The target is a GCN5-related N-acetyltransferase from Bacillota, and the binder is a nanobody, numbered here sequentially along the chain.

Target sequence: MKFEYLVEDQKYIPLIATWLHKEFVENFKPGISLENVVQKLYSHKKLEFPITIIAKEGDQCIGTVSLFENDFKGMKVKPWLASLIVDKQHRGTGIGKGLINEITNVALNMGYKKLYLRTEHAAEYYKKLGWLFIDKRTDDSGIETELFSKEIN

Starting nanobody, the first reference: QVQLQESGGGLVQAGGSLRLSCATSTHLSNLKVMAWFRQAPGKEREFVAVLWLEVSYTDYANSVKNRFTISRDNAKNTVYLQMNSLKPEDTAVYYCAASREYVKGWTASNFDNWGQGTQVTVSS

Here is the predicted structure of the unmutated complex.
């Protein structure tokens, strides 16, 4: 299993966009098309926000995670872990934890000491990984979400 | 099952051009991905070109970049491979492949719908 910056291997953008659109967009942000997600992913970088890491097994992309400057406008903190997806056939095999560790190292190398996330469905997963619950909030679009942080060193 | 039929292969001199066609038994809107692969004698099928049908994305193997172009005609449910500046190394059986889902990678094992292939022979 290998981890790469998406910007260094952009042929996986359409696949990643399909996963992101289905998981985070199609039911929550109906005005955003798959092509919009594709174009946003082309803007992702290596050394500045937004950053995306992919997990690969051979030539297959099996997971993705991103680092954003902000992912919840009600909190003026940075950076945010976001867009964590593991391929359905590879779930429960530790790939998600590996992706979190890689994006945490990216945040550490950028000089951050704390990492944030929001989740609508996976609060117990992040609690088990040692993330600290902050609050339950509603965003500008009316979506309820739970906010978490983790000290990183 | 999606049926795929390649045509347009043949013998061509080095430096020449050829256009391959892949007709599908279904509307292109029912597919997510169309691709071309090729297989030279004694070698495995290798990726040549891909077209993501729902989004504006194409990609090519390094060996064919700037010489080959993948395109589509929705009215004819057909995908094309325009091959320019052909070299003897391009000699192979060319296969069309399709998927109803986005693929996770570019090896032949990621595709389960294939044409029967068309021979391209490039003479020196």

Nothing here has been tested at the bench: the structures are predicted, and each change is judged by how favorably a structure prediction model rates the resulting interface.

The first trial makes the change K104P. Lys104 sits in the nanobody's CDR3 and packs against the target's Leu15, Gln60 and Asp87. Its side chain forms a salt bridge with Asp87 and a hydrogen bond to Gln89, while its backbone pairs with that of Cys61. The change ranks far worse, and the reference stays as it is. The model finds no reliable placement for Pro104, probably because proline has no charged chain to offer Asp87.

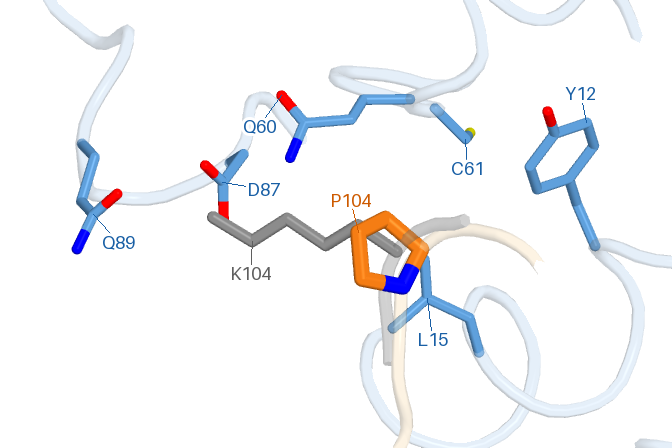
K104P, with the old side chain in gray, the new one in orange and the target's residues, including Leu15, Gln60, Asp87 and Gln89, in blue. Dashes in these pictures mark polar contacts in a single prediction; the text follows the consensus of the predictions, so the two can differ.

The next trial puts leucine at the same position, K104L. The lysine being replaced combines greasy contact with Leu15 and polar bonds to the target's Asp87 and Gln89. The calculation strongly disfavors the change, so the reference stands. Leu104 is not placed with confidence. Leucine could still suit Leu15, but it is uncharged and cannot form a salt bridge with Asp87, which is the likely difficulty.

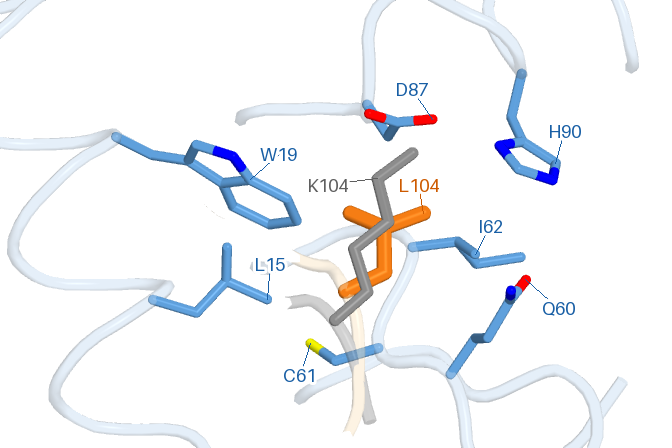
K104L, shown with the target's Leu15, Trp19, Gln60, Cys61 and Asp87.

K104R keeps the positive charge at this CDR3 position, where the lysine reaches the target's Asp87 and Gln89 and lies against Leu15 and Gln60. It ranks worse, though not by the wide margin of the proline and leucine changes, and is not carried forward. The model gives no dependable position for Arg104. Charge alone seems not to be enough; arginine's bulkier head group may fit less well where lysine fits.

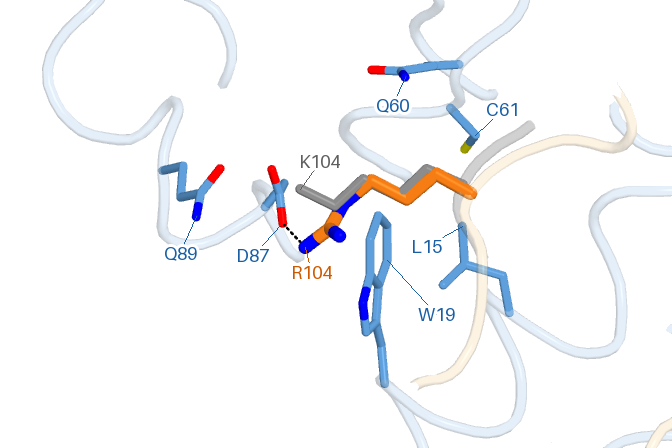
K104R, shown with the target's Leu15, Gln60, Asp87 and Gln89.

In the fourth trial the change is W106Y, also in CDR3. Trp106 packs on the target's Lys11, a helix residue, and its backbone hydrogen-bonds to Asp59 in a loop. The change is predicted to bind far more tightly, and the nanobody carrying Tyr106 becomes the reference. The packing on Lys11 and the backbone bond to Asp59 both remain, and the tyrosine side chain adds a hydrogen bond to the backbone of Lys11. That extra polar contact, made by a ring that still packs, is the likely gain.

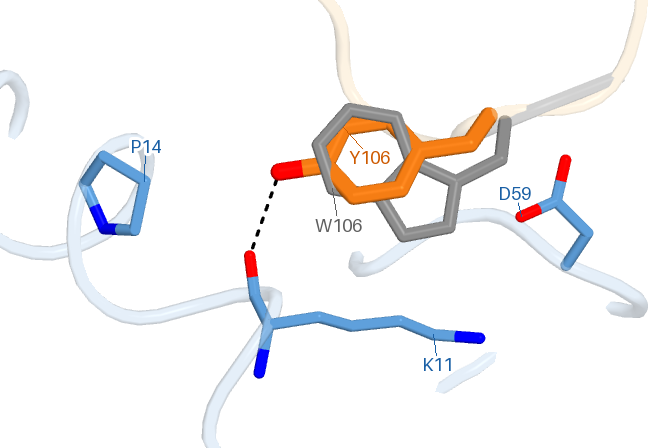
W106Y, shown with the target's Lys11, Pro14 and Asp59.

K104L is now tried beside Tyr106. Lys104 makes the same contacts as before, including the salt bridge with the target's Asp87 and the backbone pairing with Cys61. The change is again predicted to weaken binding greatly, and the reference is kept. Leu104 has no trustworthy placement here either. The new neighbor does not appear to make up for the missing charge.

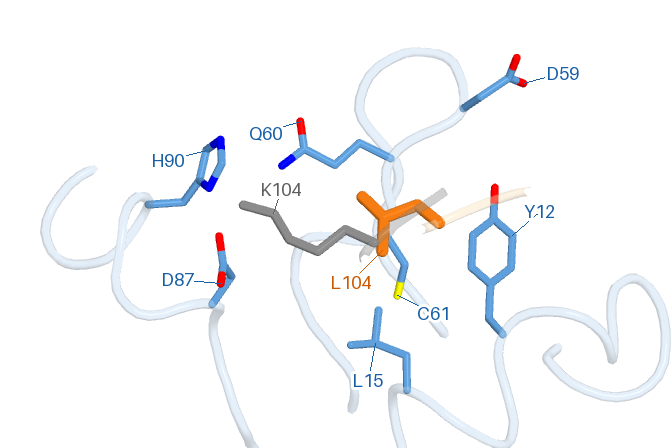
K104L beside Tyr106, shown with the target's Leu15, Gln60, Cys61 and Asp87.

Attention moves to CDR2 with Y57F. In the reference, Tyr57 packs on the target's Pro14 and Tyr42, and its side chain hydrogen-bonds to the backbone of Gln10. The change ranks worse, and Tyr57 stays. Phe57 still packs on Pro14 and Tyr42, and touches Lys11 too, but the bond to Gln10 is gone. Phenylalanine is tyrosine without the hydroxyl, so the lost polar contact probably accounts for the drop.

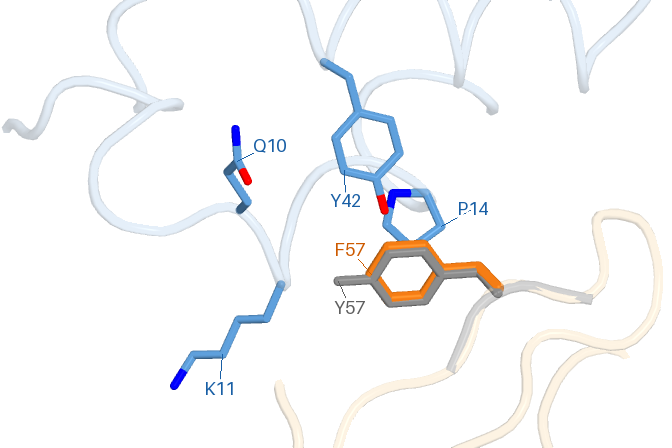
Y57F, shown with the target's Gln10, Lys11, Pro14 and Tyr42.

K104P comes up again, this time with Tyr106 in place. At stake are the lysine's salt bridge with the target's Asp87, its hydrogen bond to Gln89 and its packing on Leu15 and Gln60. The change is predicted to be very harmful, and the reference is unchanged. As before, the proline cannot be positioned with confidence, and its lack of a charged chain remains the plainest explanation.

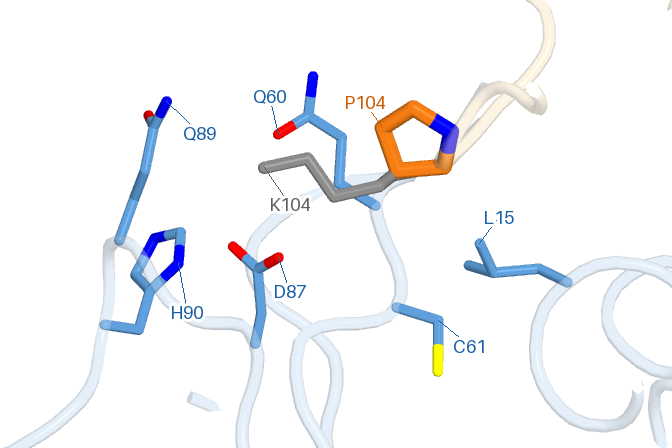
K104P beside Tyr106, shown with the target's Leu15, Gln60, Cys61, Asp87 and Gln89.

Y57D replaces the same CDR2 tyrosine, which bonds to the backbone of the target's Gln10 and packs on Pro14 and Tyr42, with a short acidic residue. It ranks far worse, and the reference holds. The model is unsure where Asp57 goes. Aspartate is polar but has no ring to cover Pro14 and Tyr42, which probably matters here.

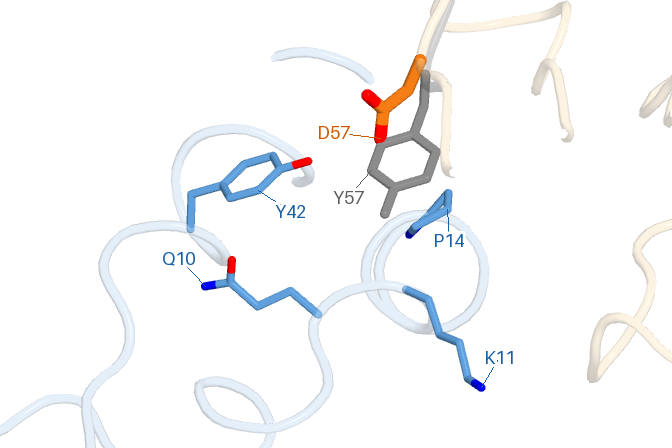
Y57D laid onto the earlier design's pose, with the target's Gln10, Lys11, Pro14 and Tyr42.

W52F concerns another CDR2 aromatic. Trp52 packs on the target's Pro14 and Leu15, neighbors on a helix. The calculation disfavors the change by a wide margin, and Trp52 is retained. Phe52 still rests on Pro14 but no longer packs on Leu15. The smaller ring probably covers less of this greasy patch.

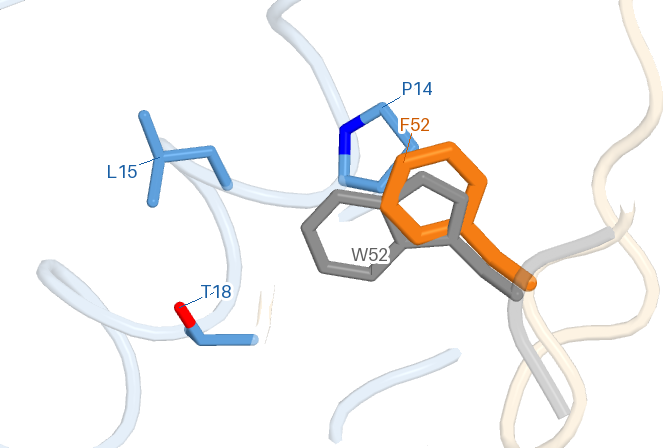
W52F, shown with the target's Pro14, Leu15 and Thr18.

W52M tests a flexible, non-aromatic side chain at the same place, against the same packing on the target's Pro14 and Leu15. It is predicted to bind far more weakly, and the reference remains. Met52 has no confident position. Methionine is greasy, so hydrophobic character alone seems insufficient; the breadth of tryptophan's rings is probably what is missed.

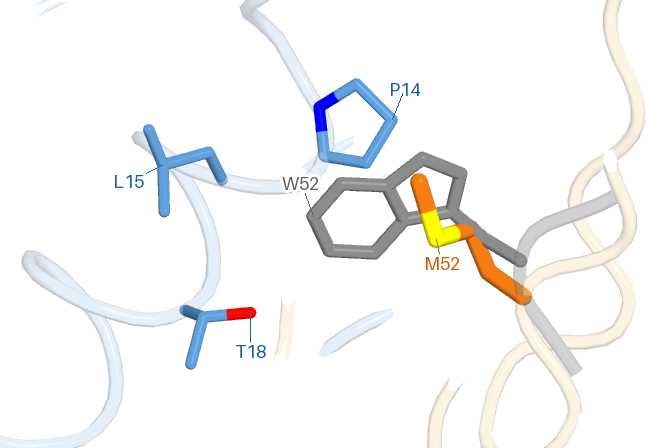
W52M, shown with the target's Pro14, Leu15 and Thr18.

N110Y brings a large ring to the far end of CDR3, where Asn110 hydrogen-bonds to the target's Asp59 and Gln60. The change ranks far worse and is dropped. Tyr110 makes only slight contact with those two residues, and the backbone bond between the binder's Tyr106 and Asp59 disappears as well. The added bulk may disturb the loop around it.

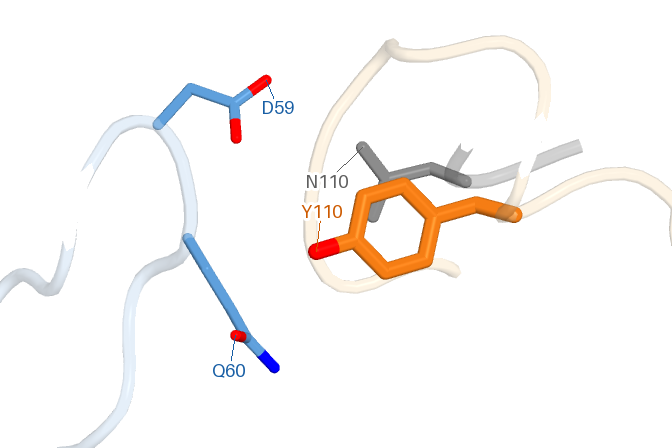
N110Y, shown with the target's Asp59 and Gln60.

Y106R alters the CDR3 tyrosine that packs on the target's Lys11, hydrogen-bonds to that residue's backbone and, through its own backbone, holds Asp59. The change is predicted to be severely harmful, so Tyr106 stays. Arg106 is not placed reliably. A second positive charge near Lys11 is likely to be repelled, and the aromatic ring is lost too.

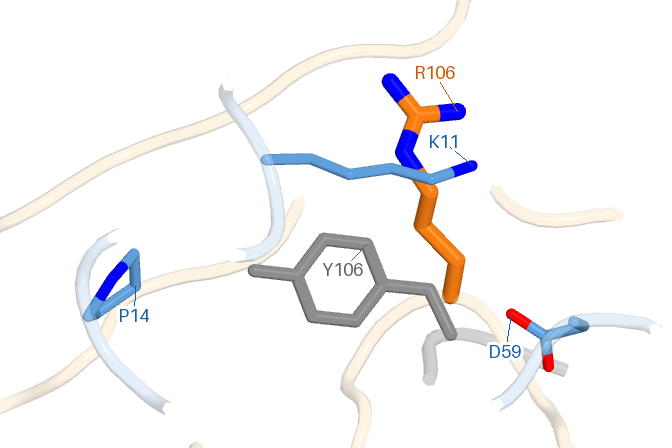
Y106R laid onto the earlier design's pose, with the target's Lys11, Pro14 and Asp59.

K104E reverses the charge at position 104, where the lysine forms its salt bridge with the target's Asp87 and also bonds to Gln89. It ranks far worse, leaving the reference as it was. No confident placement emerges for Glu104. Two negative charges repel, so glutamate facing Asp87 is an unfavorable match.

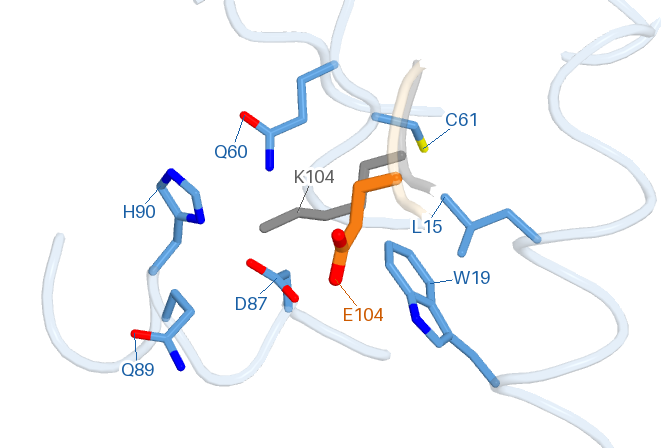
K104E, shown with the target's Leu15, Gln60, Asp87 and Gln89.

G105K places a long, charged chain between Lys104 and Tyr106. Gly105 has no side chain and only grazes the target's Tyr12 and Asp59. The calculation strongly disfavors the change, and the glycine is kept. The model cannot settle Lys105. Although Asp59 is acidic, there may be too little room for a long side chain at this point in the loop.

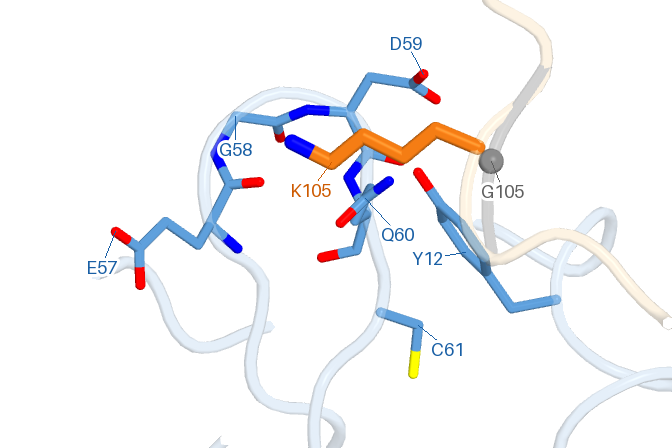
G105K laid onto the earlier design's pose, with the target's Tyr12, Asp59, Gln60 and Cys61.

Y57W returns to CDR2, where Tyr57 hydrogen-bonds to the backbone of the target's Gln10 and packs on Pro14 and Tyr42. The change ranks better, and Trp57 enters the reference. It packs on Lys11 and Pro14 and hydrogen-bonds to Tyr42, while the bond to Gln10 is given up. Tryptophan offers a larger ring system that can still hydrogen-bond, which may explain the gain.

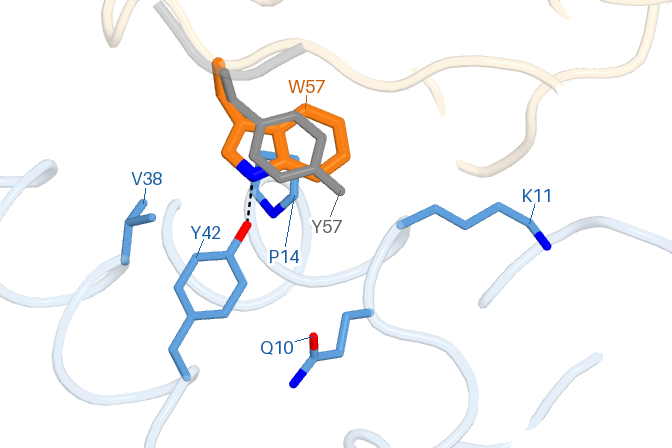
Y57W, shown with the target's Gln10, Lys11, Pro14 and Tyr42.

Y102P changes a CDR3 tyrosine that packs on the target's Thr18, a helix residue. The change is predicted to strengthen binding, and it is carried forward. Pro102 packs on Thr18 just as the tyrosine does, so the contacts do not explain the improvement. Proline's rigidity might steady the loop, but that is only a possibility.

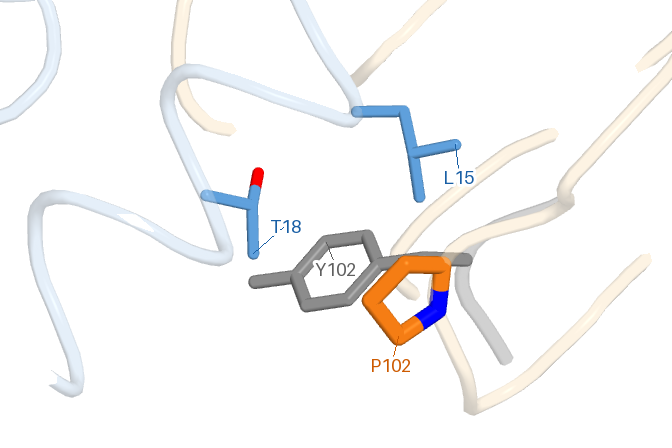
Y102P, shown with the target's Leu15 and Thr18.

The best design overall therefore carries W106Y, Y57W and Y102P, and is predicted to bind far more tightly than the starting nanobody.

Final nanobody: QVQLQESGGGLVQAGGSLRLSCATSTHLSNLKVMAWFRQAPGKEREFVAVLWLEVSWTDYANSVKNRFTISRDNAKNTVYLQMNSLKPEDTAVYYCAASREPVKGYTASNFDNWGQGTQVTVSS

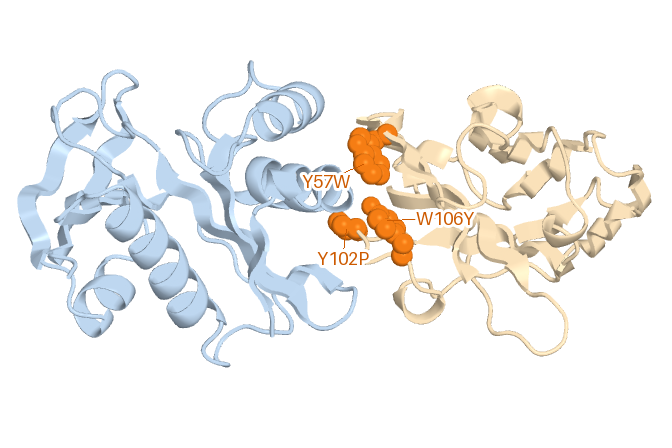
The whole final complex, with the target in pale blue, the binder in pale orange and the changed side chains as orange spheres.

Taken together, the predictions favor a binder that sets broad aromatic rings on the target's first helix and a single lysine beside Asp87. At position 104 they favor lysine itself: arginine ranks worse, and proline, leucine and glutamate far worse, so a positive charge helps only in the right shape. At 52 they favor tryptophan over phenylalanine or methionine, to cover Pro14 and Leu15. At 57 they favor a large ring that can also hydrogen-bond, with tryptophan ahead of tyrosine, and tyrosine ahead of phenylalanine and aspartate. At 106, tyrosine is preferred to tryptophan and to arginine, which would bring positive charge close to Lys11.

Near Asp59 and Gln60, the predictions favor keeping Asn110 small and polar and leaving Gly105 without a side chain, though only one alternative is tried at each. Proline at 102 is favored over tyrosine for reasons the contacts leave open. Thr107, which bonds to Asp59, and Glu54 and Val55, which pack on Leu34, are never varied, so their importance remains untested. The things to avoid are acid facing Asp87, extra positive charge beside Lys11, and bulk where the CDR3 loop runs close to the target.